# Nanobody substitutions against ribonuclease VapC

The target was ribonuclease VapC.

Target sequence: MIYLDSAAVIKMLRREEETPDLIAWLNDHGGVPLVSSVLVEVEVPRALRRAAPQALVGVPAVLGRLYRVEIDAGVRAAAGAYAEPLLRSLHAIHLATAETLARQAGGDFVAFVTYDRRLLEAAKAAGLAVASPGMN

Starting nanobody: QVQLQESGGGLVQAGGSLRLSCAASGYTVSDYVNAWYRQAPGKEREFVAAIMRKGLTFYADSVKGRFTISRDNAKNTVYLQMNSLKPEDTAVYYCAANSYSGGKLSRYWGQGTQVTVSS

All structures and effects described here were predicted by computation, not measured in experiments.

## R53W and F58M

Together, R53W and F58M were expected to reduce affinity sharply relative to the starting nanobody, which remained the baseline. In the binder's CDR2, Arg53 had formed a salt bridge and a backbone hydrogen bond with target Asp108, while Phe58 lay against target Met1, Pro33, Val35 and Tyr67. The variant could not be placed reliably. Losing the positive charge was a plausible cause, though either substitution could have contributed.

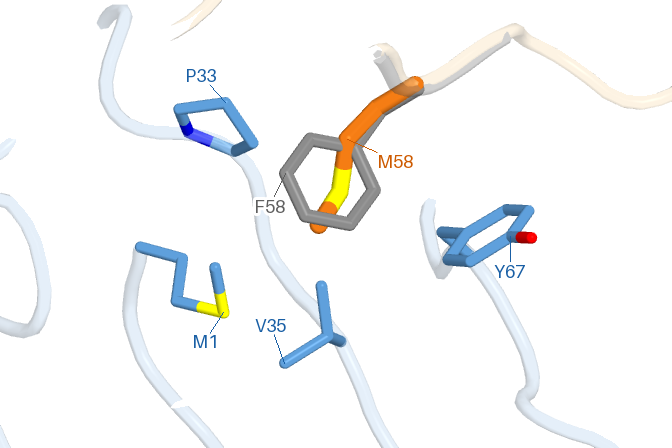
F58M overlaid on the baseline's pose near target Met1, Pro33, Val35 and Tyr67, with the old side chain gray, the new one orange and target residues blue. The close-ups each come from a single predicted structure, whose polar contacts are dashed; the text follows the consensus of the predictions, so the two can differ.

## V33Y and R53Q

Pairing V33Y with R53Q greatly reduced predicted affinity. Binder Val33, in CDR1, and Arg53 had both rested against target Asp108, and no dependable binding arrangement emerged without them. Glutamine can form hydrogen bonds, but it has no charge to pair with an aspartate.

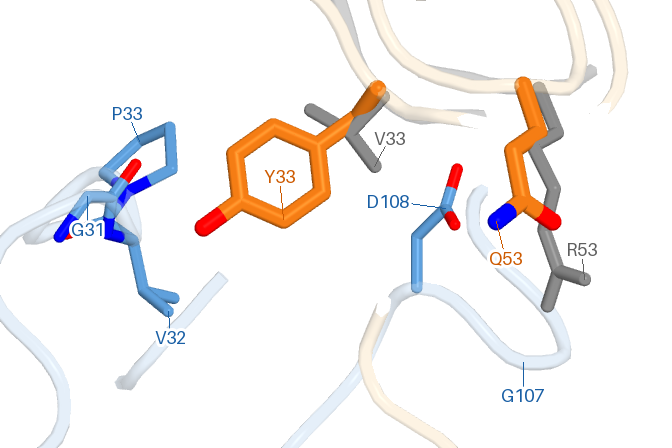
V33Y and R53Q with target Gly31, Val32, Pro33, Gly107 and Asp108.

## V33Y and Y100F

The design with V33Y and Y100F was expected to reduce affinity. The binder's larger Tyr33 reached target Pro33 as well as Asp108. In CDR3, however, Phe100 kept only target Val110, where tyrosine had also touched His29, and binder Arg107 stopped packing against target Gly30. Those losses may have outweighed the added contacts.

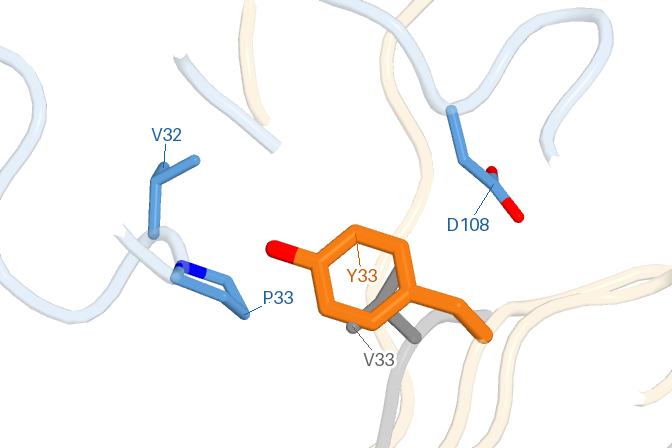
V33Y beside target Val32, Pro33 and Asp108.

## R53K and L105R

A large reduction in affinity was expected from R53K with L105R, and the model gave no trustworthy complex. Lysine preserved the charge facing target Asp108, but it lacks arginine's reach and broad hydrogen-bonding group. In CDR3, binder Leu105 had nestled against target His29 and Val32, a spot that may suit a charged side chain poorly. The two effects could not be separated.

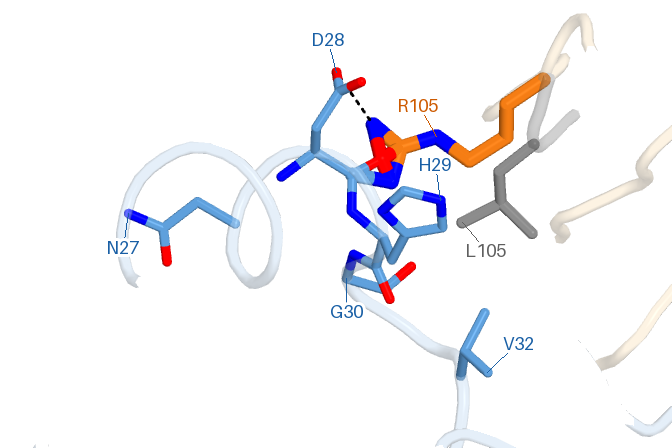
L105R near target Asn27, Asp28, His29, Gly30 and Val32.

## M52N and R53H

Combining M52N and R53H was expected to reduce affinity severely. Binder Met52, in CDR2, had packed against target Met1, Pro33 and Asp108. Asparagine offers less nonpolar surface, and the shorter, mostly neutral histidine is a poor replacement in Arg53's salt bridge. Either change might explain why the binder's placement became uncertain.

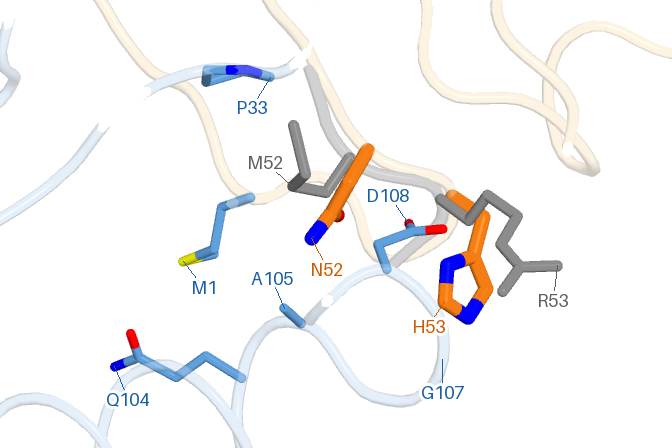
M52N and R53H overlaid on the baseline's pose, with target residues including Met1, Pro33 and Asp108.

## M52F

On its own, M52F was expected to enhance affinity, and this design became the baseline. Phenylalanine touched the same target residues as methionine had: Met1, Pro33 and Asp108. Its flat, rigid ring probably fitted that largely nonpolar patch better. Other contacts appeared too, as binder Val33 and Phe47 met target Pro33 and binder Arg107 hydrogen-bonded to the backbone of target Asp28.

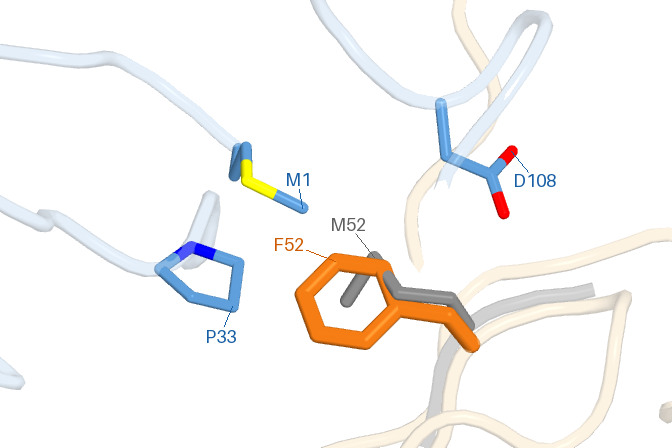
M52F against target Met1, Pro33 and Asp108.

## F58M and S99R

Adding F58M and S99R enhanced predicted affinity, so both joined Phe52 in the baseline. Binder Met58 retained the ring's contacts with target Met1, Val35 and Tyr67 but gave up Leu101. Position 99, in CDR3, had no persistent target contact as either serine or arginine. Elsewhere, binder Glu44 gained a salt bridge to target Arg65. These contacts did not reveal which substitution helped.

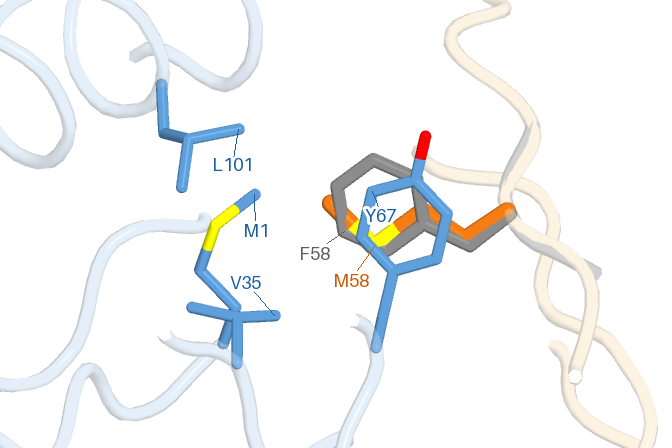
F58M among target Met1, Val35, Tyr67 and Leu101.

## F52R

F52R was expected to reduce affinity drastically. It removed the binder's ring from target Met1, Pro33 and Asp108, and left no reliable pose. An arginine near Asp108 might look attractive, but binder Arg53 already paired with that residue. Burying a charge against methionine and proline was probably costly.

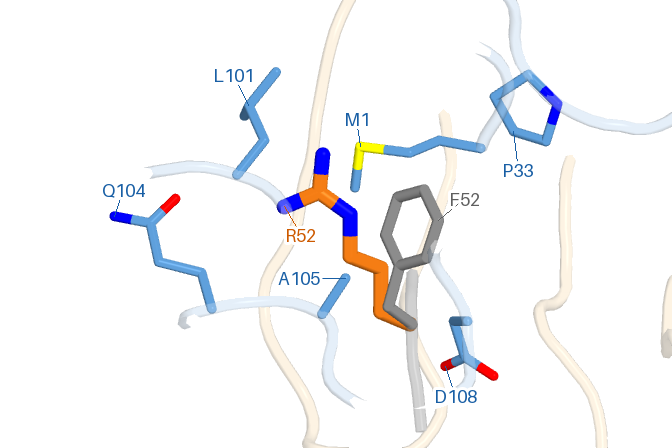
F52R overlaid on the baseline's pose, with target residues including Met1, Pro33 and Asp108.

## F52T and L56G

With F52T and L56G, expected affinity fell steeply. Binder Thr52 only grazed target Met1 and Asp108 and no longer reached Pro33, while Gly56 had no side chain to replace leucine against target Gln104. Binder Met58 also lost target Val35. Shrinking two CDR2 side chains apparently removed more packing than new contacts elsewhere could make up for.

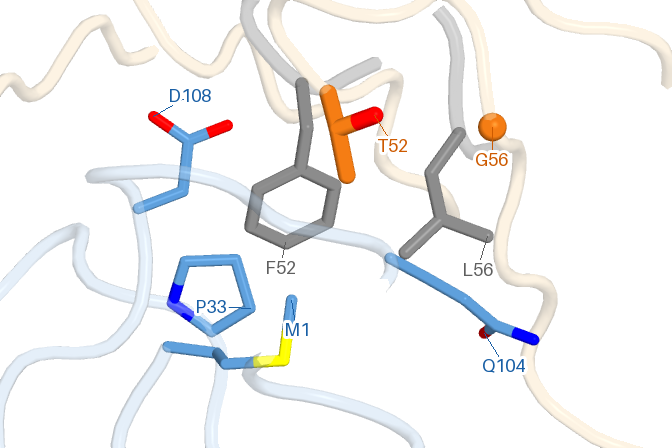
F52T and L56G with target Met1, Pro33, Gln104 and Asp108.

## K54Q and Y59K

The CDR2 substitutions K54Q and Y59K were expected to reduce affinity greatly. Binder Lys54 had brushed target residues Arg103 through Gly106, whereas glutamine brushed only Gly106. Binder position 59 made glancing contact with target Tyr67 before and after. The salt bridge from binder Glu44 to target Arg65 disappeared, but these modest changes did not readily explain so large an effect.

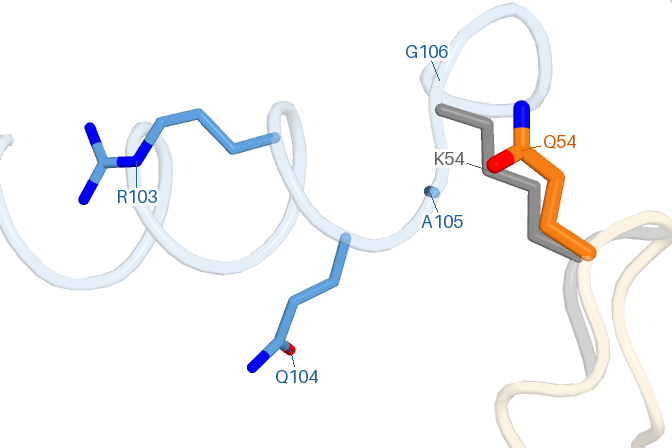
K54Q alongside target Arg103, Gln104, Ala105 and Gly106.

## L56V

L56V alone reduced predicted affinity. Binder Leu56 had leaned on target Gln104, which valine scarcely reached. Both side chains are hydrophobic, so the likely problem was valine's shorter length.

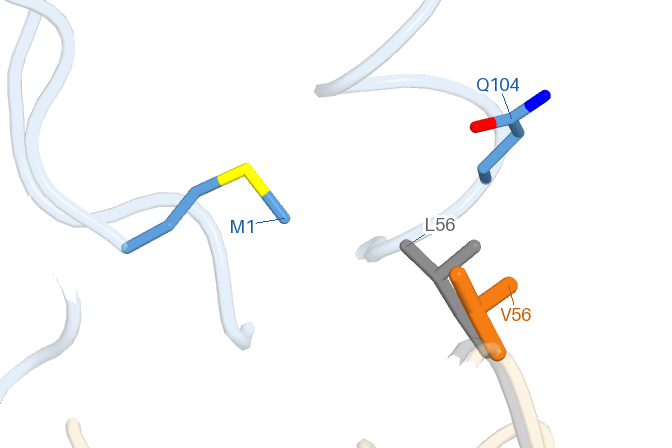
L56V near target Met1 and Gln104.

## M58L and R107L

M58L with R107L was expected to leave affinity about unchanged, and neither was kept. Binder Leu58 held on to target Tyr67 but lost Met1 and Val35. In CDR3, Arg107 had hydrogen-bonded to the backbone of target Asn27, Asp28 and Gly30, whereas leucine simply packed against Gly31. Those hydrogen bonds may have been worth little overall, as often happens where water can supply equivalent partners.

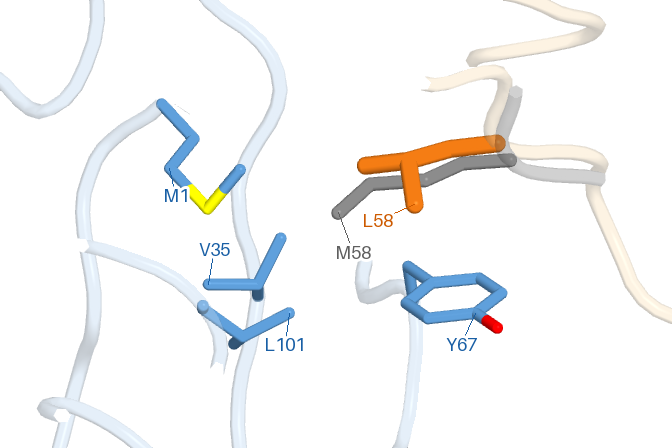
M58L with target Met1, Val35, Tyr67 and Leu101.

## K54F and N98W

A steep reduction in affinity was predicted for K54F plus N98W. In CDR3, Trp98 kept asparagine's hydrogen bond to the target Gly31 backbone and its contact with Val32, and added Pro33, Asp108 and Val110. Binder Phe54, like the lysine before it, only skimmed the target. Meanwhile, binder Val33 and Phe52 both lost target Pro33. The bulky tryptophan may have crowded its neighbors, although its effect was not isolated.

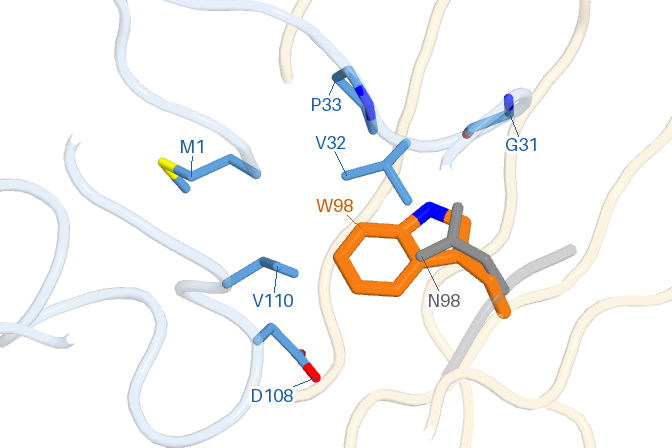
N98W amid target Met1, Gly31, Val32, Pro33, Asp108 and Val110.

## M58V and Y100W

Introducing M58V and Y100W was expected to reduce affinity sharply. Binder Val58 kept target Tyr67 but lost Met1 and Val35, while Trp100 added target His29 to the existing Val110 contact. Leucine at 58 had shed the same contacts without an evident penalty, so that loss alone was an unlikely explanation. Valine's branched shape, tryptophan's bulk or the accompanying separation of binder Leu56 from target Gln104 may have mattered more.

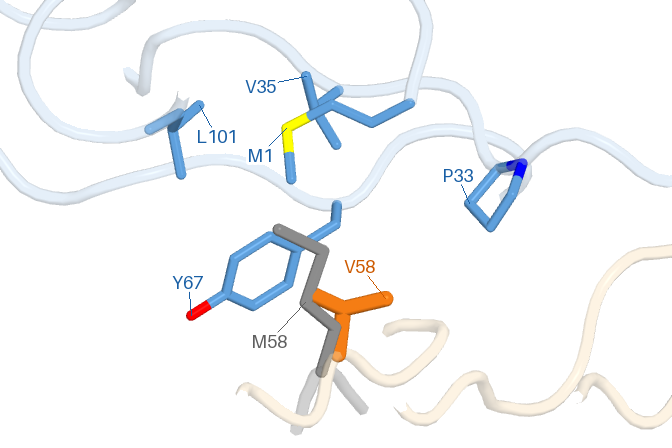
M58V near target Met1, Pro33, Val35, Tyr67 and Leu101.

## N98D

The single substitution N98D greatly reduced expected affinity, and no convincing complex was modelled. Binder Asn98 had hydrogen-bonded to the backbone of target Gly31 and rested against Val32. Aspartate is almost the same size, but its side chain is negatively charged and cannot donate a hydrogen bond. That pointed to a mismatch in chemistry rather than shape.

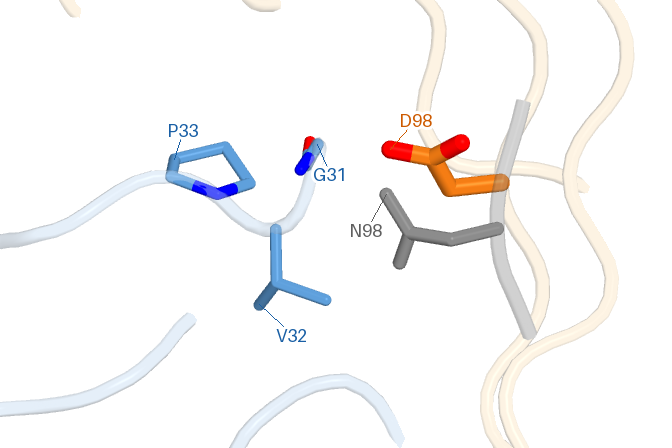
N98D beside target Gly31, Val32 and Pro33.

## M58L

By itself, M58L was expected to have little effect on affinity, and the baseline kept methionine. Leucine again packed against target Tyr67 without Met1 or Val35, and the salt bridge between binder Glu44 and target Arg65 was lost. None of the missing contacts therefore seemed essential. The result also suggested that R107L had been roughly neutral in the earlier pairing.

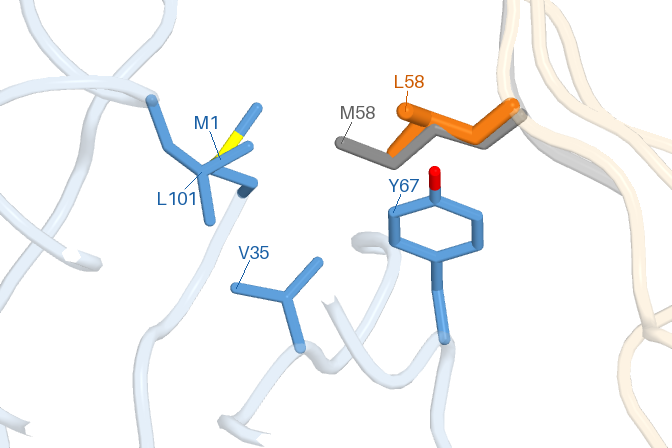
M58L facing target Met1, Val35, Tyr67 and Leu101.

## N34H and T57I

N34H and T57I together were expected to enhance affinity, and both entered the baseline. Neither binder position, 34 in CDR1 or 57 in CDR2, touched the target consistently before or after. Binder Arg107 gained packing against target His29, while binder Glu44 lost target Arg65 and binder Phe47 lost target Pro33. The substitutions may have adjusted the binding loops indirectly, but the contacts did not explain the gain.

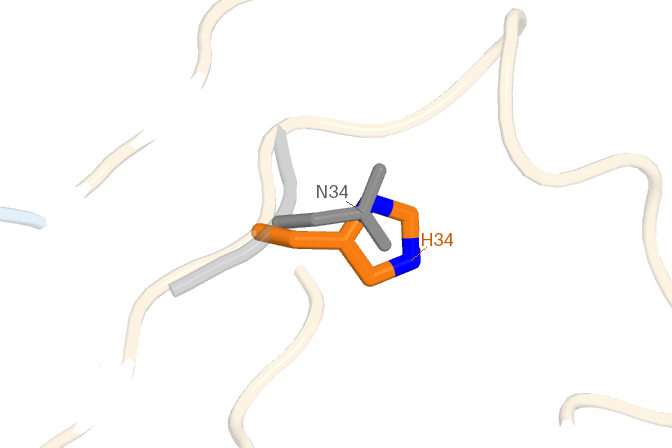
N34H, with no target residue close enough to be drawn.

## The best design

The best design carried N34H, M52F, T57I, F58M and S99R. Its interface was modelled with confidence, and its predicted affinity was far higher than that of the starting nanobody.

Final sequence: QVQLQESGGGLVQAGGSLRLSCAASGYTVSDYVHAWYRQAPGKEREFVAAIFRKGLIMYADSVKGRFTISRDNAKNTVYLQMNSLKPEDTAVYYCAANRYSGGKLSRYWGQGTQVTVSS

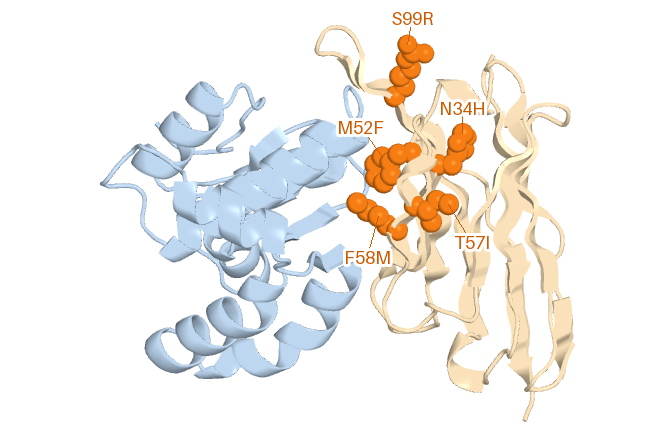
The final complex, with the target pale blue, the binder pale orange and side chains that differ from the start as orange spheres.

## What VapC wants from a binder

The predictions favored a large hydrophobic side chain at binder position 52, against target Met1, Pro33 and Asp108. Phenylalanine did best, and every design with a small polar or charged residue there fared much worse. Next to it, they favored Arg53 paired with target Asp108, although that arginine was only ever replaced alongside another substitution. At binder position 98, they preferred a compact, neutral asparagine hydrogen-bonded to the target Gly31 backbone.

Around this center, leucine was favored over valine at binder position 56, though its packing against target Gln104 did not persist in the final model. Position 58 accepted methionine or leucine against target Tyr67, and position 107 tolerated leucine in place of arginine. Binder Tyr100, on target Val110, and Leu105, on target His29 and Val32, looked worth keeping, as did binder Lys54, but that evidence came only from paired substitutions.

The changes to avoid, on these predictions, were adding charge at binder positions 52 or 98, shrinking residues 52 and 56, and replacing Arg53. Extra contacts were no guarantee of higher predicted affinity: larger residues at 33, 98 and 100 each touched more of the target, yet the designs carrying them all ranked below their baselines.